The target is a mismatch-specific DNA glycosylase from a Bacillota bacterium. Its site centres on a helix and includes neighbouring loops, and the binder is a miniprotein of 79 residues.

Target sequence: MNRLPDYLRKKMKILFIGYNPGLRSAELGHHYAGRSNSFFPFLYQSGLISEPLTYEDDALLLPVYGYGLTNLVSRPSLGIKDLTKEDYREGAALLLSKLLLYKPKIAAYVGIGVYKNFSGRHHIKPGLQEDPIVTGVVDFVLPSTSGLNRMAYKEKLAWFSKLKDLAERKGGLS

Starting binder sequence: MDEDEKEREFEDALSRTAKRFEEIAETDDDEEVRMPKFEKILKELAKALADMGGFSRTFVRQAQKLLREFGFDDDDDDR

Structure prediction before any mutation:
Amino acid sequence: MNRLPDYLRKKMKILFIGYNPGLRSAELGHHYAGRSNSFFPFLYQSGLISEPLTYEDDALLLPVYGYGLTNLVSRPSLGIKDLTKEDYREGAALLLSKLLLYKPKIAAYVGIGVYKNFSGRHHIKPGLQEDPIVTGVVDFVLPSTSGLNRMAYKEKLAWFSKLKDLAERKGGLS
Amino acid sequence: MDEDEKEREFEDALSRTAKRFEEIAETDDDEEVRMPKFEKILKELAKALADMGGFSRTFVRQAQKLLREFGFDDDDDDR
């Protein structure tokens, strides 16, 4: 099972950080390629992107919109229960190095568990987080876009819309 | 480990990182070749930060200061 490529550059508007690749995503070589994953639908419906892209277009997010893609853990798995303590330690260190090196304006964690396992912080709720881990990088927590996430569709979409509003403010007036 | 010993270990890791950054900066490699090398070295520094009981703001800011010295300051203003 191949690792997904990271899409990173200096001056990213948003770096989207997933948990780890699912098996279908890793097999296809595309981020968020699970059949019921709402990541790309939410990007479009929130206005973060202007075209209804699919997972096949994941490589376009960086050059067209300035949105990077990475994961907390690079090792693919069937589910997050298959991840070990060592996966998290190595993933957290690597993610911190990426944030230090690339300094996106916003780090958007796709899933409460992603931020929780990265930061070691407790009582995490979606939205803007206090006390940035890296100075100059805003931490924003999104609900998971997996089809297994039982949060109401409109509520999940609303968090993506709030991320859009934040990104427009950090990018200047629109 | 007491606080002085933790600080000394971090300062040692920071010094090793700076030396390795200097070695990479002295090459004629393009940025695309250099960036993965910097990332690997920063992972080692980030592991030292994590081992100190989470990501201390003081030590993360020291790591950021090092990166500014090697031209990784993408901000228009200090934040």

All structures and binding changes described here are computed, not measured. Each design is made from and compared with the parent sequence, the best design up to that point.

The design carrying Ala50Val in helix 2 and the loop substitution Asp74Leu is predicted to engage the target more strongly than the starting binder, and becomes the parent sequence. Valine reaches target Ala92 and Ala93, where alanine made no steady contact, while position 74 loses its contact with target Lys11. Added nonpolar packing is a plausible cause, although neither substitution is tested alone.

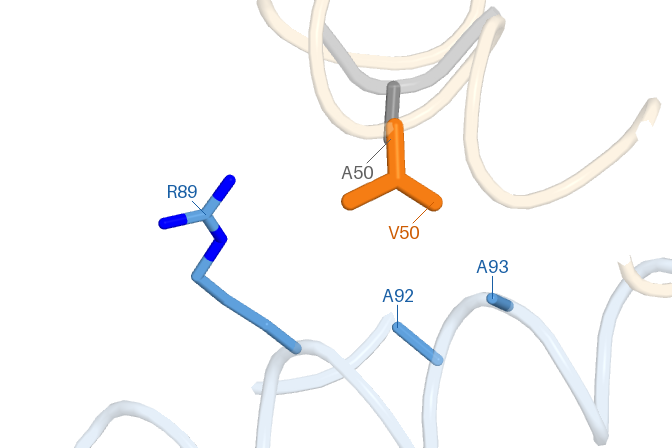
Ala50Val beside target Arg89, Ala92 and Ala93, with the old side chain gray, the new one orange and target residues blue. Dashes in these pictures mark polar contacts in a single prediction; the description keeps to bonds found in a majority of the models.

Phe55Leu in a loop and Leu67Asp in helix 3 are together expected to weaken the complex greatly. The model cannot place this design with confidence. In the parent sequence, Phe55 lies against target Leu96, Phe118, Ser119 and Ile133, and Leu67 against target Leu100. Shrinking the first or charging the second could each disrupt hydrophobic packing.

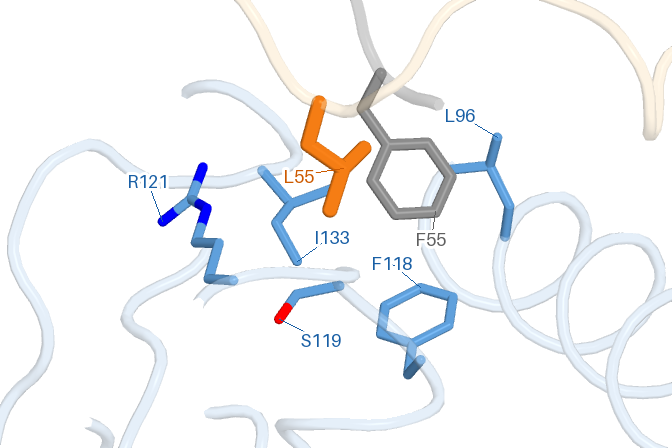
Phe55Leu, laid onto the earlier design's pose, with target Leu96, Phe118, Ser119, Arg121 and Ile133.

The loop substitutions Phe72Ile and Asp73Tyr should leave predicted affinity about intact, and are not retained. Isoleucine only grazes target Leu101, on which phenylalanine rested. Tyrosine gives up a salt bridge with target Lys103 but packs against it and target Leu100, hydrogen bonding to the latter's backbone. Gains and losses may cancel.

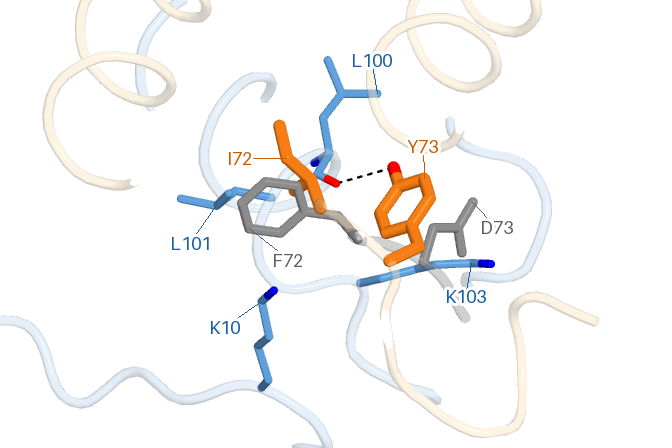
Asp73Tyr and Phe72Ile with target Lys10, Leu100, Leu101 and Lys103.

Following Lys43Thr in helix 2, modelled binding is enhanced, and the substitution is carried forward. Lysine formed a salt bridge with target Glu90. Threonine keeps the contact with target Leu94, adds target Ala93 and hydrogen bonds to target Ser97. A short side chain with both a methyl and a hydroxyl appears to suit this mixed surface better than a long, charged one.

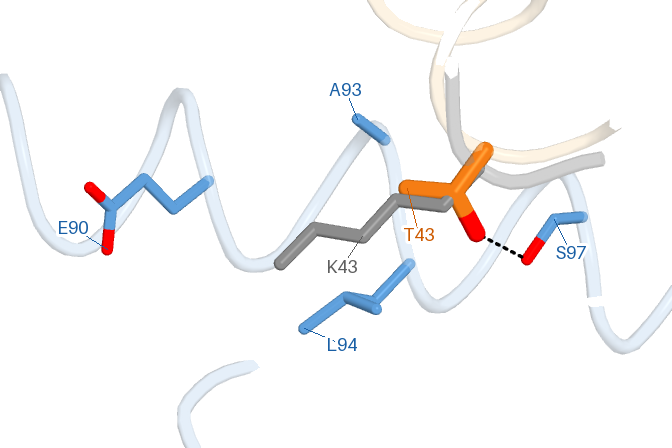
Lys43Thr with target Glu90, Ala93, Leu94 and Ser97.

According to the model, Glu39Asp in helix 2 with Asp75Gly in the terminal loop likely diminishes binding, so the parent sequence stands. Asp39 still touches target Leu101 and adds hydrogen bonds to target Ser97, but Gly75 forfeits a salt bridge with target Lys103. That loss may outweigh the new bonds, though the two effects cannot be separated.

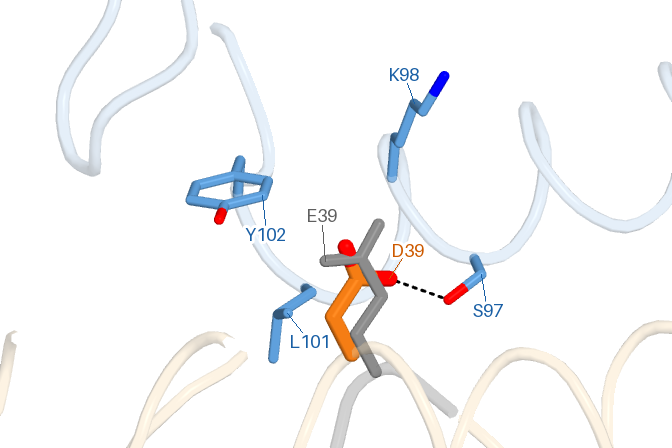
Glu39Asp with target Ser97, Lys98, Leu101 and Tyr102.

For Ala46Gly in helix 2, the prediction is that binding holds roughly steady, and the parent sequence is kept. The alanine methyl sat against target Ala93 and Leu96, which glycine hardly reaches. That methyl therefore seems dispensable, perhaps offset by new packing of binder Glu39 and Lys47 on target Leu94 and Arg89, respectively.

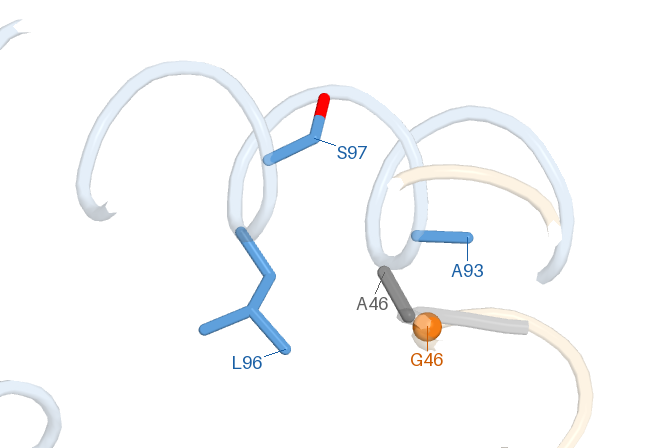
Ala46Gly with target Ala93, Leu96 and Ser97.

The Leu67Phe design is predicted to engage the target far less strongly than the parent sequence. The ring keeps leucine's contact with target Leu100 and adds target Leu101, while binder Asp73 loses touch with target Lys103. These contacts do not explain so large a decline, though the ring may be too bulky for the space.

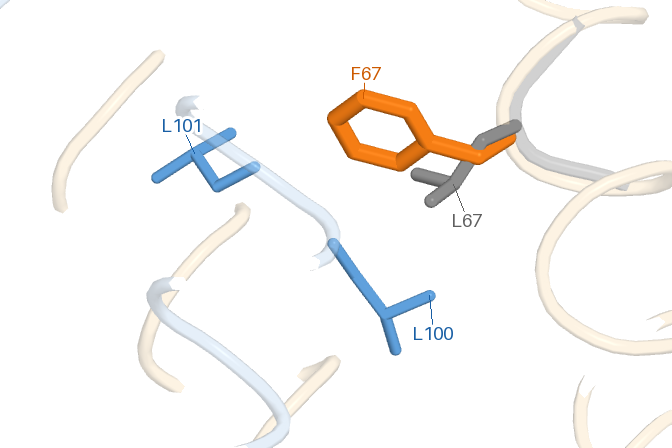
Leu67Phe with target Leu100 and Leu101.

Lys47Leu in helix 2 and Gln64Tyr in helix 3 are expected to weaken the complex. Leu47 adds target Arg89 to an existing contact with target Ala93. Gln64 lay against target Leu100, Val134 and Thr135 and hydrogen bonded to the Thr135 backbone; tyrosine trades all of this for packing and a hydrogen bond with target Lys103. The trade may be unfavorable, although Leu47 could also contribute.

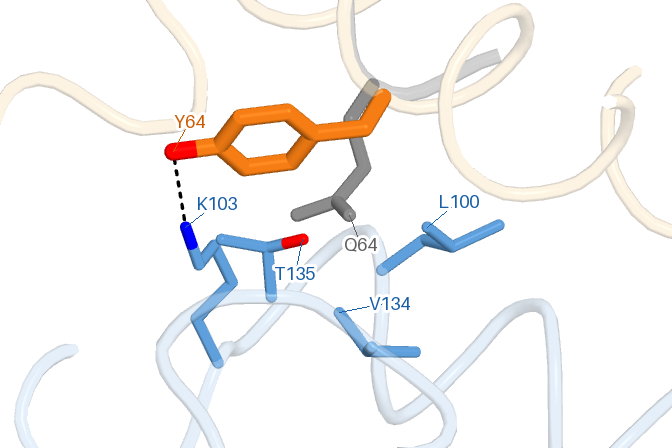
Gln64Tyr with target Leu100, Lys103, Val134 and Thr135.

Arg57Pro in helix 3 is expected to leave affinity essentially intact, and is not adopted. Arginine hydrogen bonded to the backbone of target Pro132, whereas proline has no lasting contact with the target. This bond apparently contributes little.

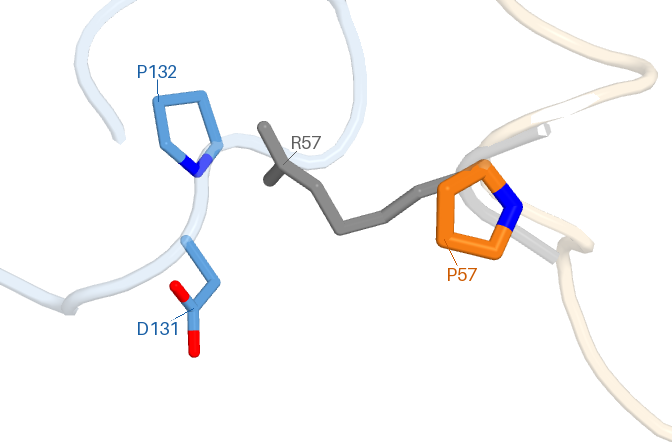
Arg57Pro with target Asp131 and Pro132.

After Val50Met, computed binding is about unaltered, and valine stays. Both side chains cover target Arg89, Ala92 and Ala93, so the longer methionine finds no new partner. This shallow patch seems to accept nonpolar residues of either length.

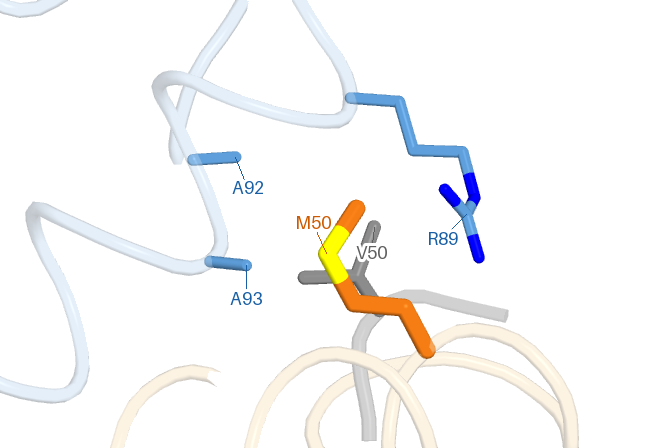
Val50Met with target Arg89, Ala92 and Ala93.

The model indicates that Gln64Leu likely diminishes binding. Leucine preserves the packing on target Leu100, Val134 and Thr135, but its side chain cannot hydrogen bond to the Thr135 backbone. Binder Asp73 and Asp76 also lose contact with target lysines. Because the substitution is made alone, it suggests that packing at position 64 is insufficient without a suitable polar interaction.

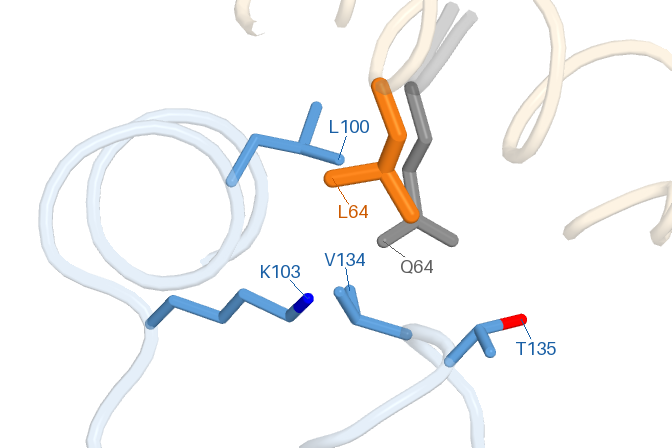
Gln64Leu with target Leu100, Lys103, Val134 and Thr135.

With Ala46Gly and Leu67Val combined, predicted binding improves, giving a new parent sequence. Glycine again only brushes target Ala93 and Leu96, and valine retains the contact with target Leu100. Binder Leu42 and Thr43 gain backbone hydrogen bonds with target Ser97, as though the smaller residues let the helices settle closer. Since Ala46Gly alone was neutral, the gain probably needs Val67, by itself or with the glycine.

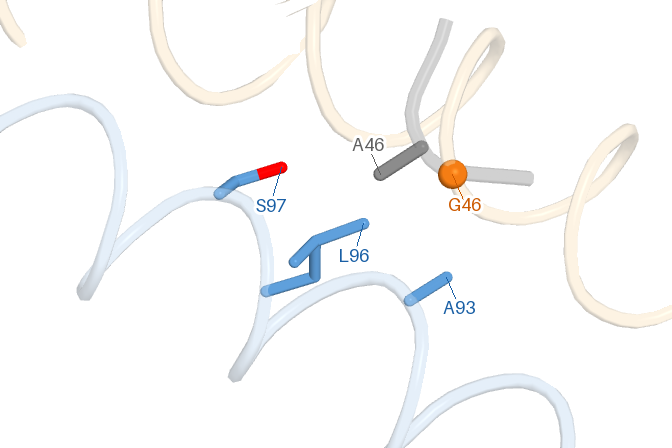
Ala46Gly with target Ala93, Leu96 and Ser97.

The Asp51Asn design, altered in helix 2, is predicted to engage the target less strongly than the parent sequence. Aspartate formed a salt bridge with target Arg89, which asparagine scarcely contacts, and the recently gained backbone bonds with target Ser97 disappear. The two side chains are similar in size, so the negative charge is probably what matters.

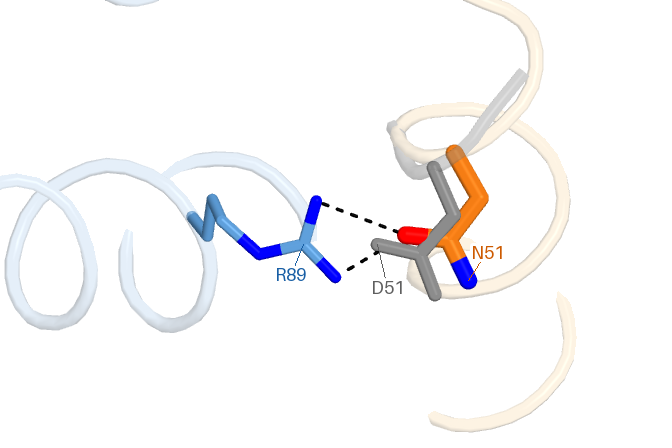
Asp51Asn with target Arg89.

Glu39Thr with Gly46Trp is expected to weaken the complex severely. Threonine makes only glancing contacts where glutamate packed on target Leu94 and Leu101. Tryptophan spreads over target Ala93, Leu96, Ser97 and Leu100 and hydrogen bonds to Ser97, yet binder Leu42 loses its backbone bond there. The large ring may wedge the helices apart, although the lost packing at position 39 could share responsibility.

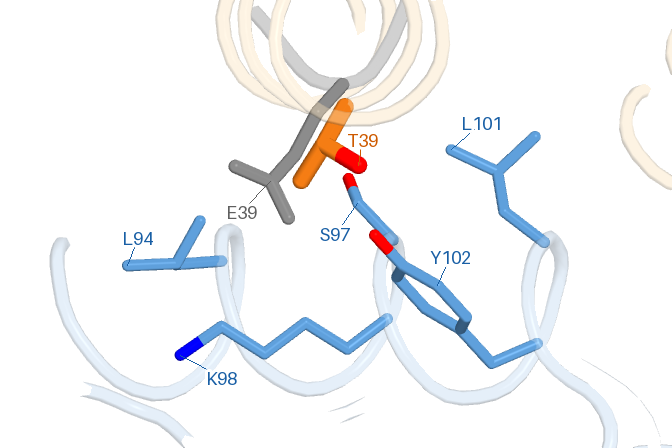
Glu39Thr with target Leu94, Ser97, Lys98, Leu101 and Tyr102.

Phe72Leu is expected to raise affinity, and enters the parent sequence. Leucine keeps the contact with target Leu101 and adds a backbone hydrogen bond with target Lys10, which binder Leu74 and Asp75 now also engage, though binder Glu31 loses its salt bridge to it. Leucine may let the loop approach Lys10 while still covering Leu101, which isoleucine, tried alongside Asp73Tyr, hardly reached.

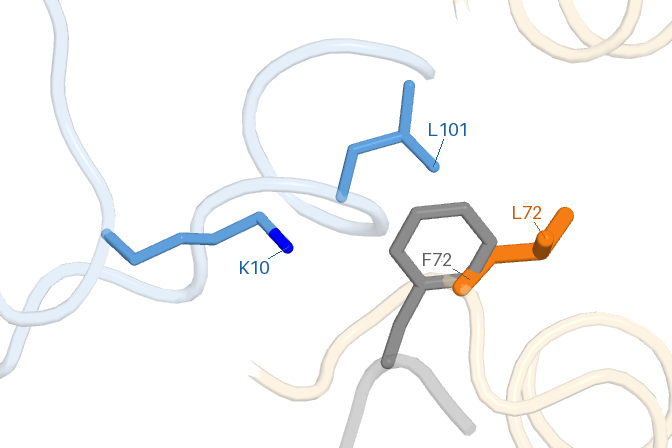
Phe72Leu with target Lys10 and Leu101.

Following Gln64Met and the terminal-loop substitution Asp78Glu, modelled binding is reduced. Glu78 preserves the salt bridge with target Lys11. Methionine packs on target Leu100, Val134 and Thr135 but lacks glutamine's hydrogen bond to the Thr135 backbone. The resemblance to Gln64Leu makes position 64 the likelier cause.

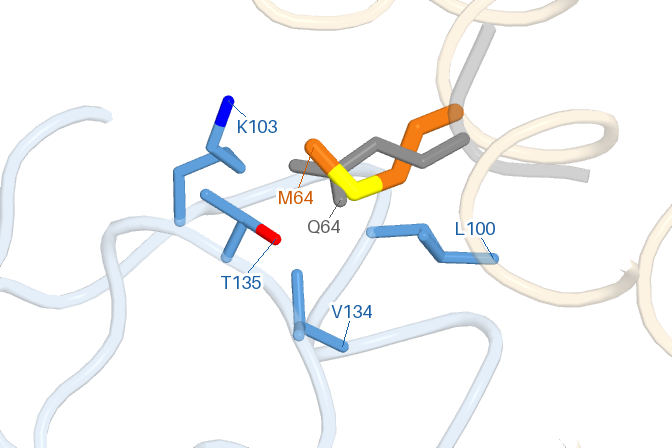
Gln64Met with target Leu100, Lys103, Val134 and Thr135.

By the model's account, Glu39Gln likely has little effect on binding, and glutamate is kept. Both residues rest against target Leu101, so the charge seems unnecessary. Reach may matter more, as the shorter aspartate and threonine both occurred in poorer designs, albeit with other substitutions.

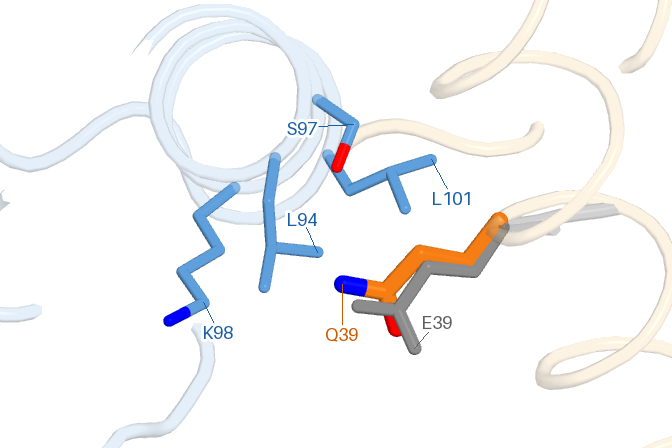
Glu39Gln with target Leu94, Ser97, Lys98 and Leu101.

For Phe38His in helix 2 with Gln64Asp, the prediction is that binding improves, and both are retained. Histidine just touches target Leu101, where phenylalanine had no steady contact. Aspartate gives up target Thr135 but stays on target Leu100 and forms a salt bridge with target Lys103. That charge pair may compensate as tyrosine's neutral hydrogen bond did not. However, binder Glu31 also regains its salt bridge with target Lys10, and binder Met35 gains packing on target Leu101 and Tyr102, so the credit cannot be assigned.

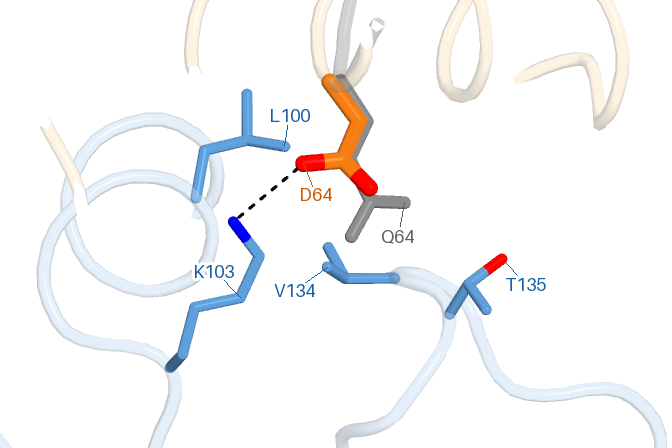
Gln64Asp with target Leu100, Lys103, Val134 and Thr135.

This design is the best overall, with a confidently modelled interface and far better predicted binding than the starting binder. It carries Phe38His, Lys43Thr, Ala46Gly, Ala50Val, Gln64Asp, Leu67Val, Phe72Leu and Asp74Leu.

Final binder sequence: MDEDEKEREFEDALSRTAKRFEEIAETDDDEEVRMPKHEKILTELGKALVDMGGFSRTFVRQADKLVREFGLDLDDDDR

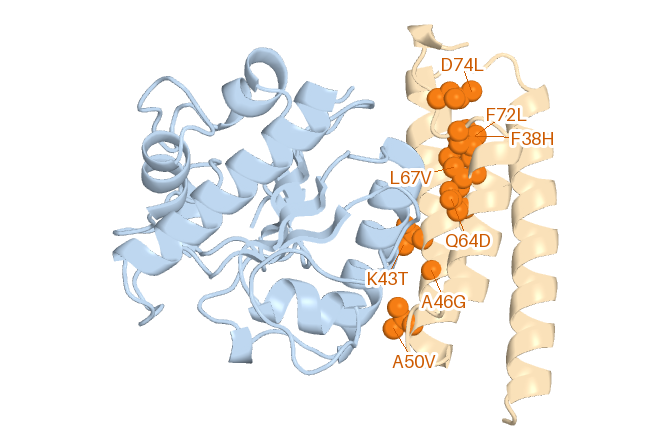
The final complex, with the target pale blue, the binder pale orange and side chains that differ from the start as orange spheres.

Against this target, the predictions favor a close, mostly nonpolar fit to the helix running from Arg89 to Tyr102. Binder Met35, Leu42, Val67 and Leu72 cover target Leu100 and Leu101, while binder Phe55 lies against target Leu96, Phe118 and Ile133. In the binder, the preferred residues are threonine at 43 to bond with target Ser97, glycine or alanine at 46, valine or methionine at 50, and glutamate or glutamine at 39. Around this core, acidic residues meet the target's positive charges: binder Asp51 pairs with Arg89, Asp64 and Asp73 with Lys103, Glu31 with Lys10, and Asp75 and Asp78 with Lys11.

The predictions argue against an aromatic ring at binder position 67, a purely nonpolar residue at 64 and loss of the charge at 51. Paired substitutions also caution against bulk at 46, a shorter residue at 39 or 55, charge at 67 and glycine at 75. Touching more target residues does not by itself improve predicted binding, and compact side chains are often favored where the helices meet.